# Designing a minibinder against a putative molybdenum carrier

A tryptophan in a loop is the most distinctive residue of this site on the target, a putative molybdenum carrier. Its broad indole ring belongs to a mixed surface of nonpolar, amide and charged side chains.

Target sequence: MQNFKIISGGQVGVDRFALDWAIKHNVPHGGWCPRGRRSEDGVIPTCYDLQETTSQSYKIRTRQNVSSSDGTLILTPSRELTGGSLLTRNYCIKLARPYLHLCPGDHWRDQIELFIKNNWIEVLNIAGPRDAADIEQFVYDVLDKVASAFAGAVALSDHA

Starting binder, a 75-residue helical minibinder: MELTENQRKRAMAREFRDRAAVVGERYAPDGEVTLEFVAQVKAVAEELSAEYGIPLSELSAQVAQFIRAVPELRQ

Modelled complex:
Amino acid sequence: MQNFKIISGGQVGVDRFALDWAIKHNVPHGGWCPRGRRSEDGVIPTCYDLQETTSQSYKIRTRQNVSSSDGTLILTPSRELTGGSLLTRNYCIKLARPYLHLCPGDHWRDQIELFIKNNWIEVLNIAGPRDAADIEQFVYDVLDKVASAFAGAVALSDHA
Amino acid sequence: MELTENQRKRAMAREFRDRAAVVGERYAPDGEVTLEFVAQVKAVAEELSAEYGIPLSELSAQVAQFIRAVPELRQ
Repeated sequence: MQNFKIISGGQVGVDRFALDWAIKHNVPHGGWCPRGRRSEDGVIPTCYDLQETTSQSYKIRTRQNVSSSDGTLILTPSRELTGGSLLTRNYCIKLARPYLHLCPGDHWRDQIELFIKNNWIEVLNIAGPRDAADIEQFVYDVLDKVASAFAGAVALSDHA
Repeated sequence: MELTENQRKRAMAREFRDRAAVVGERYAPDGEVTLEFVAQVKAVAEELSAEYGIPLSELSAQVAQFIRAVPELRQ
């Protein structure tokens, strides 16, 4: 059973859902945030184990999270990539890091299995929009599947 | 035998990612993917395939990602 780690930028929305999921399930978490732990809702709480870049730029920490991971999951409510999600995809291409873009309604379970296996992922970067309340459950469902693909640790929980 | 082959494939994929990122800094500093950038990335993949003795096809998904991003090649 090999360790895996979830990282994100700590921003509201998909980033924060992923960190909250990791904490709840005792999965290692981390990532890079802007200098000053900047986010849209203020200073990122210290319960999120994030490192600061030297810049206040969201773009610089986004690049750092892509380059510090083995691959990126981009989770969005619709197929069209815009804003920060498109920026993330373009960094993945530029930095030669694997990525997988998923929406609700995709046949995503098999895609996650293949993505993790074929790319030897151990550190997984999670990206997506800030305004993401509509896909909160989808994010958790995806991460539950990620955990079972790594070693079935979440799937063996007898406490539920 | 199985451990050695898989470990070598993983090492090759990691080294490809590191070297391709250096190519990106030099040939795509603004994030624009050009034919020149793709040619340099393909050369890295070829060198690593030869160095590791592992078929180039093990890097095909990563290289195809860049080819699809070139505007001259219809995305």

All structures and outcomes here come from computation, and none has been measured. Each variant is built on the best design so far, called the reference, and compared with it. The first reference is the starting binder, which has no reliably predicted placement on the target.

## R10E + A21L

R10E + A21L underperforms the starting binder in silico. In binder helix 1, one edit reverses a charge and the other enlarges a small nonpolar side chain. Neither design docks convincingly, so contacts cannot explain the difference. Both edits are dropped.

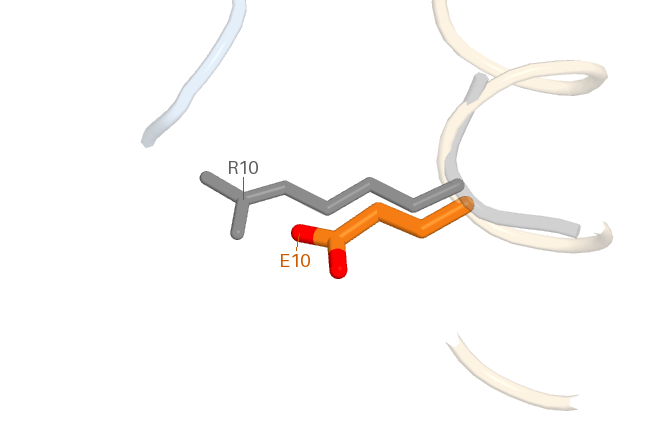
R10E, with the old binder laid onto the new pose, shows the old side chain in gray and the new in orange; target residues, blue in these close-ups, are too distant to be drawn. Here and below, any dashes link polar atoms that lie close in one sampled model; the description keeps to bonds found in a majority of the models.

## N6D + F66Y

In silico, N6D + F66Y outperforms the starting binder and becomes the reference. A credible pose appears, with Y66 of binder helix 3 resting against target I93. Tyrosine keeps the aromatic ring and adds a hydroxyl, which may suit a partly exposed nonpolar patch. D6, in helix 1, makes no lasting contact, but neither edit is tested alone.

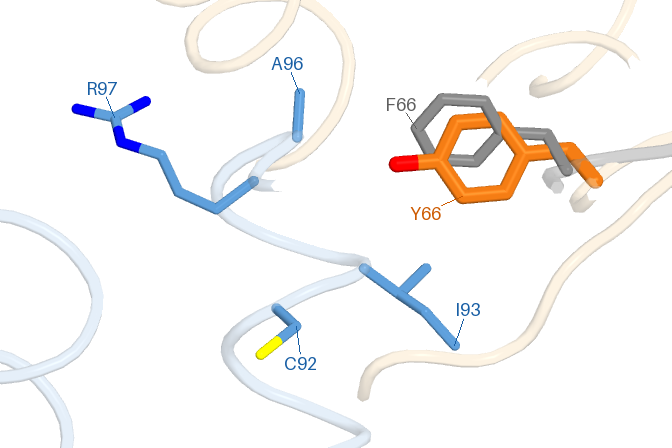
F66Y is shown with target C92, I93, A96 and R97, the old binder laid onto the new pose.

## R10L + E32D + Q40A

R10L + E32D + Q40A outperforms the reference by a wide margin in silico, and all three edits are carried forward. Binder R10 lay against target W120 and formed a salt bridge with E122. L10 packs against both, and its branched hydrocarbon plausibly suits the indole ring. Binder positions 32 (in a loop) and 40 (in helix 2) stay clear of the target.

The pose also shifts. Binder R17 gains a hydrogen bond to the backbone of target D70 and packing against A96, while binder D18 pairs with target R97. Binder E25 loses its salt bridge to target R63, V33 leaves target I93, and Q65 releases the backbone of target Y99. The gain may reflect this whole rearrangement.

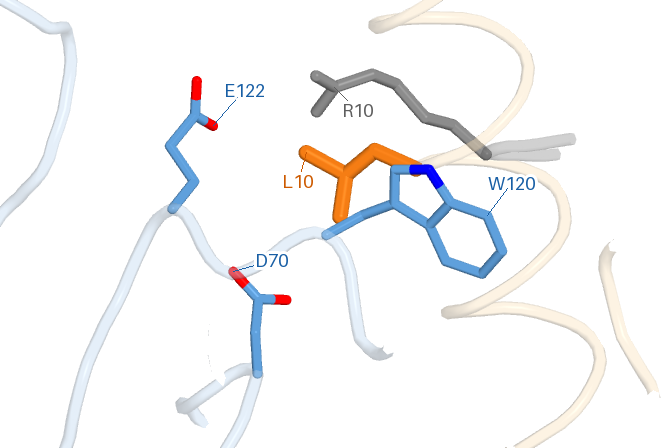
R10L is shown with target D70, W120 and E122.

## Q7E + D18E + A61L

With Q7E + D18E + A61L, the design underperforms badly in silico, and the reference stands. No dependable pose remains. Binder D18 paired with target R97, and A61 sat against target N118. Glutamate may misplace the charge, or leucine may crowd a tight spot. Binder Q7 had no lasting contact.

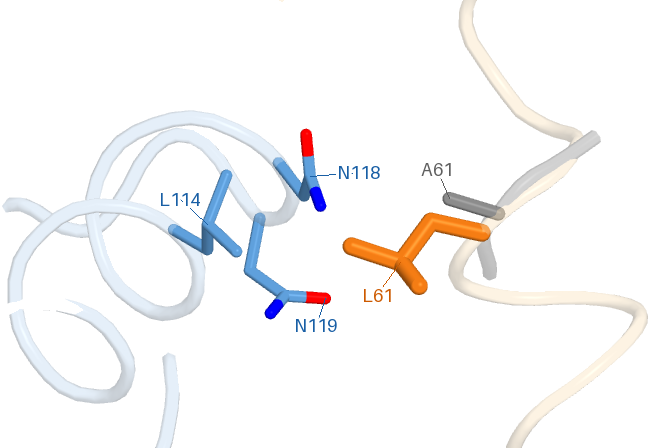
A61L is shown with target L114, N118 and N119, laid onto the earlier design's pose.

## Q7E + S60E + Q65N

Q7E + S60E + Q65N falls far short in silico and is discarded. Of these binder residues, only Q65 engaged the target, through a hydrogen bond to N119. Asparagine has the same amide with less reach, but the added negative charges could also contribute to the loss of a reliable pose.

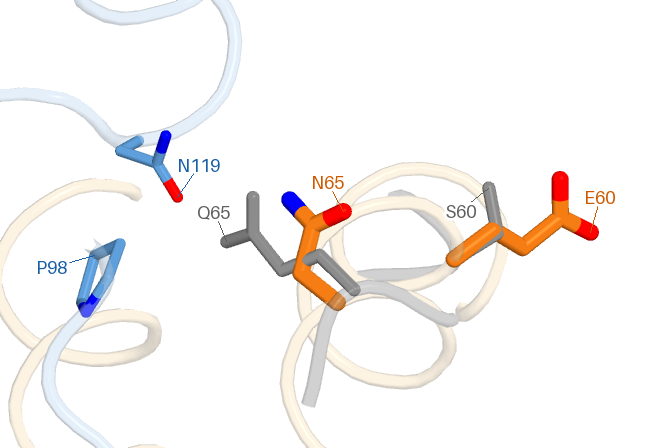
Q65N and S60E are shown with target P98 and N119, laid onto the earlier design's pose.

## A20L + A61V + L73F

The variant A20L + A61V + L73F underperforms heavily in silico and is set aside. It still docks, and binder position 20 still only grazes target A96. V61 merely brushes target N118, where alanine packed, and F73 keeps target I93 and K94 but loses N90. Larger side chains seem to fit less closely here.

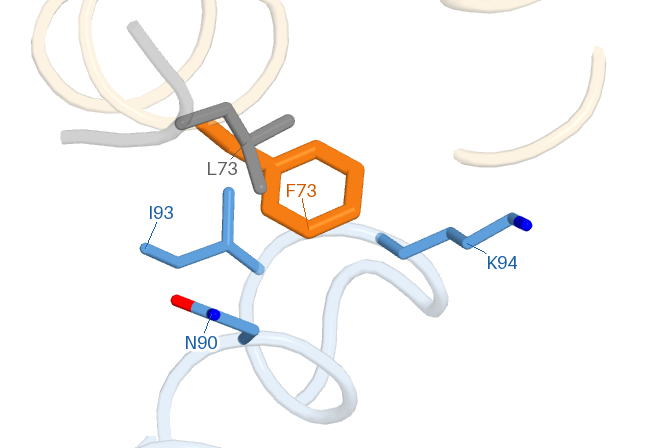
L73F is shown with target N90, I93 and K94.

## Q65T + V70W + L73I

Q65T + V70W + L73I leaves the reference in place, underperforming it sharply in silico. The placement becomes uncertain. Threonine shortens the binder side chain that bonded to target N119. Tryptophan adds bulk where binder V70 just reached target I93, and isoleucine reshapes the residue nestled against target N90, I93 and K94. Any of these could disturb helix 3.

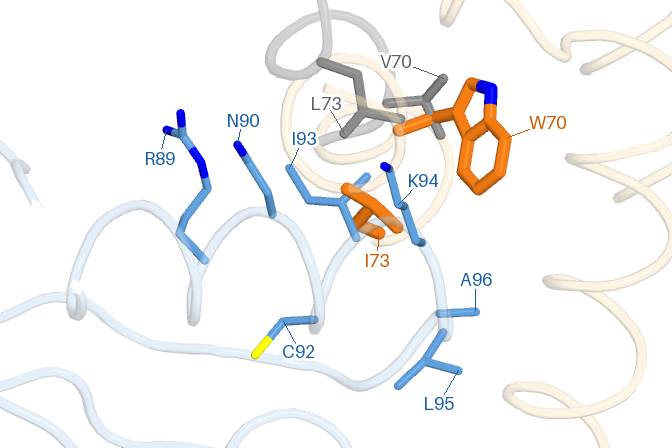
L73I and V70W are shown with target residues including N90, I93 and K94, laid onto the earlier design's pose.

## R17D + D18N

In silico, R17D + D18N underperforms by a long way and is not kept. Binder R17 formed a salt bridge with target D70, hydrogen-bonded to the backbone at D70 and N119, and lay along A96, R97 and P98. Aspartate would bring a like charge toward D70, while N18 gives up the charge that paired with target R97. Lost complementarity plausibly explains why no clear pose emerges.

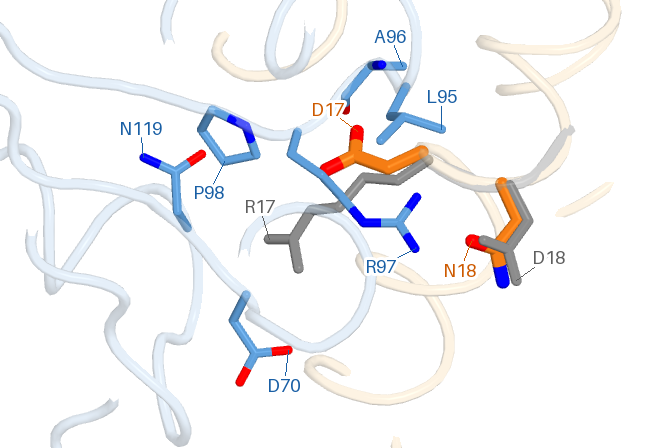
R17D and D18N are shown with target residues including D70, R97 and N119, laid onto the earlier design's pose.

## A13V + Q65T

A13V + Q65T greatly underperforms in silico, so neither edit stays. Binder V13 still meets target W120, but T65 packs on target Y99 instead of bonding to N119. The pose shifts: binder V33 and F37 reach target I93, and binder Q62 bonds to the backbone of target N118. Meanwhile binder L10 leaves target E122, and binder R14 loses its salt bridges to target D70 and E122. The new contacts apparently do not compensate.

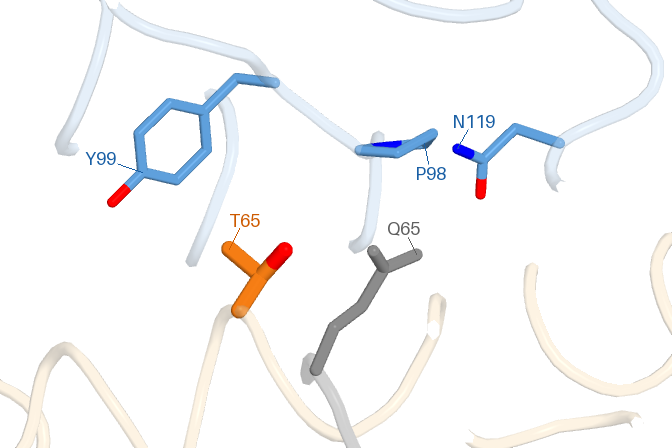
Q65T is shown with target P98, Y99 and N119.

## Y66K + A69S

The pair Y66K + A69S underperforms steeply in silico and is rejected. In the reference, binder Y66 rests on target A96, and binder A69 on target I93 and Y99. Both edits make this face more polar, a likely reason that the variant has no trustworthy pose.

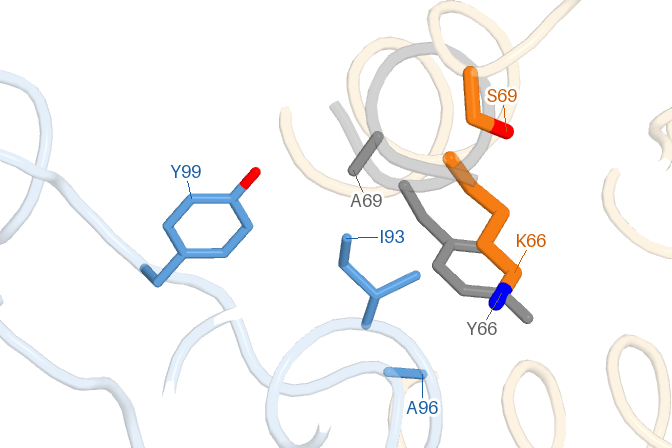
Y66K and A69S are shown with target I93, A96 and Y99, laid onto the earlier design's pose.

## V22E + Q65N

V22E + Q65N also underperforms strongly in silico and is dropped. Binder position 22 stays out of contact. N65 trades the hydrogen bond to target N119 for packing and backbone hydrogen bonding at Y99, while binder R14 loses its salt bridge to target E122. Since a pose survives here, Q65N does not always prevent docking.

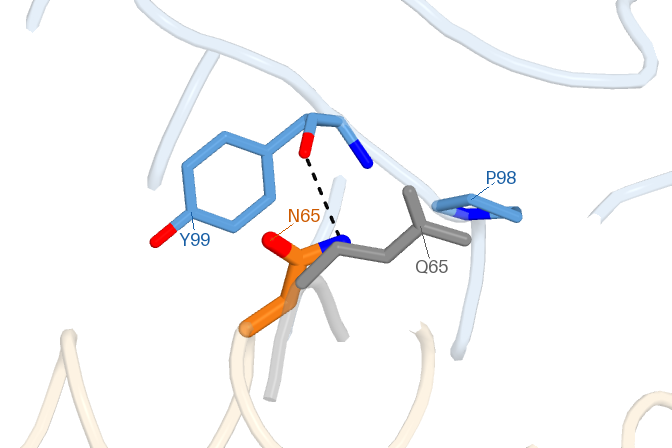
Q65N is shown with target P98 and Y99, the old binder laid onto the new pose.

## D18R + Q62N

The reference holds against D18R + Q62N, which underperforms it severely in silico. Binder R18 only skims target R97, as expected when a salt bridge becomes a pair of like charges. Binder Q62 lightly touched target N118, N119 and W120, whereas N62 hydrogen-bonds to N119. However, binder Q65 loses its own bond to N119, and binder A61 leaves N118. One new hydrogen bond is a poor guide to the whole interface.

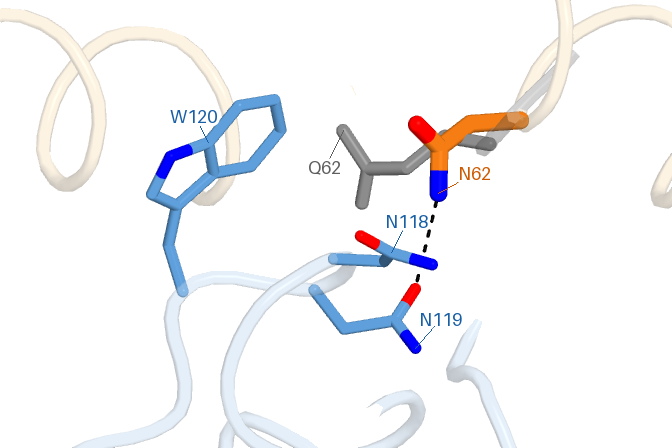
Q62N is shown with target N118, N119 and W120.

## Q65I + V70I

For Q65I + V70I, the in silico result is a large drop, and the edits are discarded. The binder no longer docks reliably. Its I65 side chain cannot hydrogen-bond to target N119, and its I70 adds bulk near target I93. The missing amide is a plausible cause, though it is not isolated.

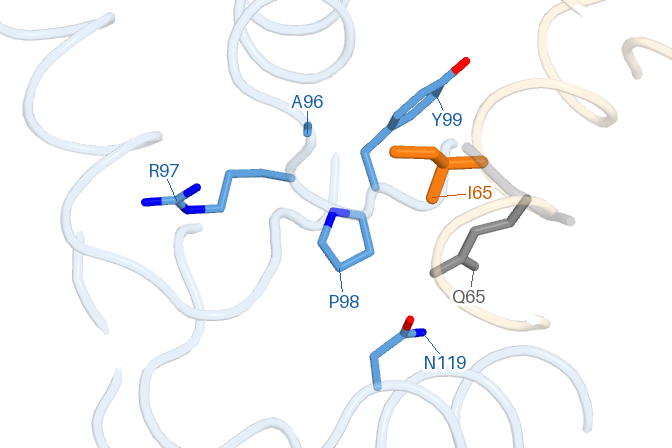
Q65I is shown with target residues including P98, Y99 and N119.

## K9R + E58D + A69L

K9R + E58D + A69L underperforms drastically in silico and goes no further. Binder K9 and E58 both packed on target W120, so preserving their charges may not preserve their fit. Leucine could also overfill the space that binder A69 occupies against target I93 and Y99. With no clear pose, these explanations remain open.

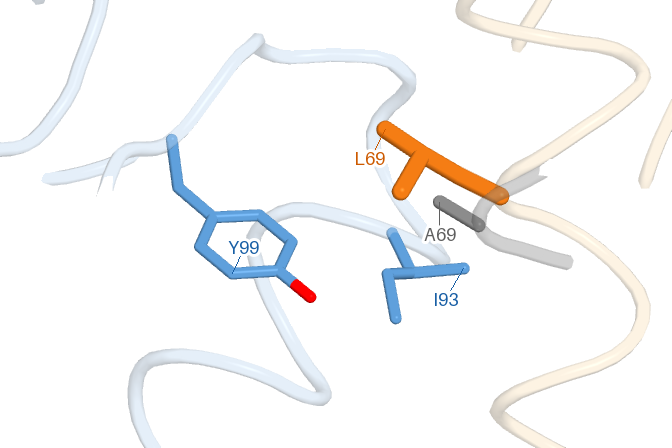
A69L is shown with target I93 and Y99.

## L10I + R17K + Y66H

In silico, L10I + R17K + Y66H falls far below the reference, which is retained. The pose becomes unreliable. In the binder, isoleucine changes the branching that faced target W120 and E122, and histidine offers target A96 a smaller, more polar ring. Lysine keeps the charge for target D70 but lacks arginine's broad hydrogen-bonding group. Chemical similarity seems insufficient.

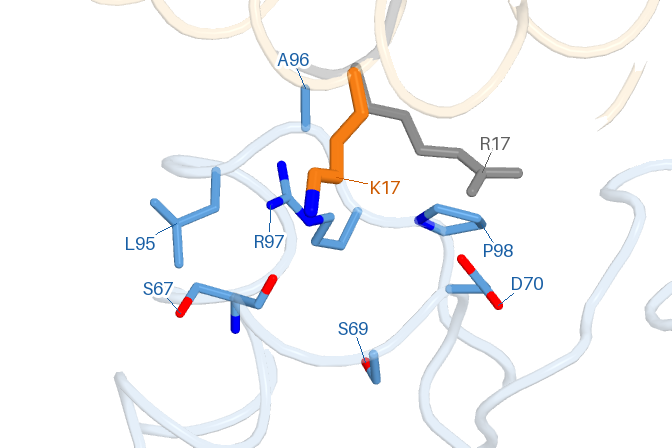
R17K is shown with target residues including D70, A96, R97 and P98, laid onto the earlier design's pose.

## R17V + A61R + L73D

R17V + A61R + L73D is another variant that underperforms heavily in silico, and it is not adopted. Valine removes the binder's charge and reach toward target D70, arginine adds bulk beside target N118, and aspartate puts a charge against target I93. Each could help explain why no convincing pose is found.

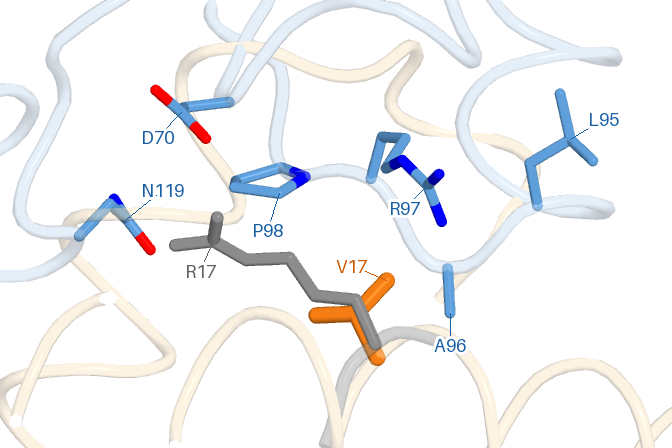
R17V is shown with target residues including D70, P98 and N119, laid onto the earlier design's pose.

## M12F + A61P + Q65N

With M12F + A61P + Q65N, the design underperforms by a wide margin in silico, leaving the reference unchanged. Docking is again uncertain. Binder M12 had no lasting contact. Proline may distort helix 3 where binder A61 met target N118, and Q65N again shortens the partner of target N119.

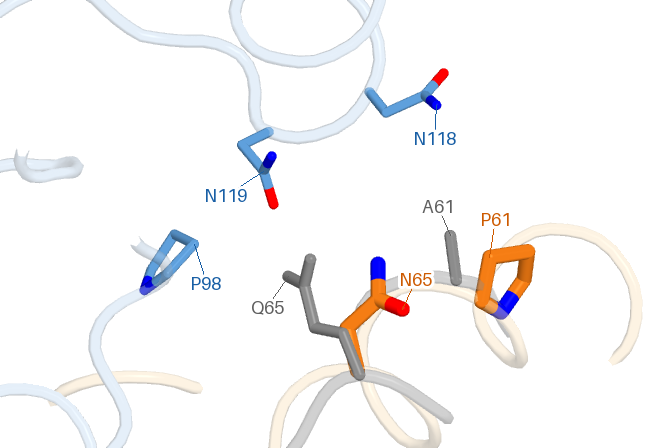
Q65N and A61P are shown with target P98, N118 and N119.

## K9R + R14I + L73V

K9R + R14I + L73V underperforms greatly in silico and is rejected. Isoleucine cannot form the salt bridges of binder R14 with target D70 and E122. Valine has less reach toward target N90, I93 and K94, and arginine alters the side chain beside target W120. The loss of a dependable pose cannot be assigned to one edit.

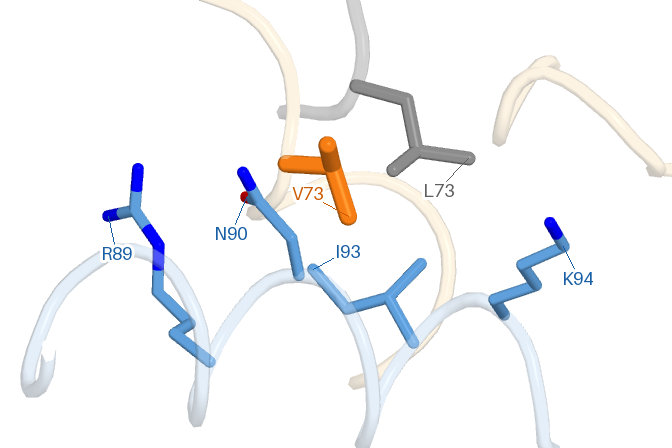
L73V is shown with target R89, N90, I93 and K94.

## The overall best design

The best design carries N6D + R10L + E32D + Q40A + F66Y. It far outperforms the start in silico, and its interface is predicted with confidence.

Final sequence: MELTEDQRKLAMAREFRDRAAVVGERYAPDGDVTLEFVAAVKAVAEELSAEYGIPLSELSAQVAQYIRAVPELRQ

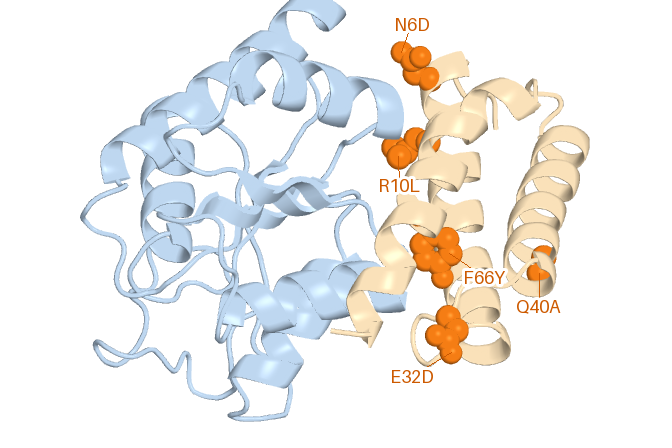
The final complex shows the target in pale blue, the binder in pale orange and side chains that differ from the start as orange spheres.

## What this target wants

The predictions favor a binder that surrounds target W120 with close packing, supplied by K9, L10, A13 and E58. They also favor matched charges: binder R14 facing target D70 and E122, binder D18 facing target R97, and binder R17 pairing with D70 while hydrogen-bonding to the target backbone. Nearby, binder A21 rests on target L95.

Along helix 3, the preferred design has small side chains at 61 and 69, facing target N118 and I93/Y99, and a glutamine at 65 to reach target N119. Binder Y66 covers target A96, E72 pairs with target R89, and L73 fits against target N90, I93 and K94.

The predictions disfavor removing or reversing the paired charges, enlarging the alanines at 13, 61 and 69, replacing Q65, and adding polarity opposite target I93 and A96. Because every variant combines edits, these preferences are inferences about the interface as a whole.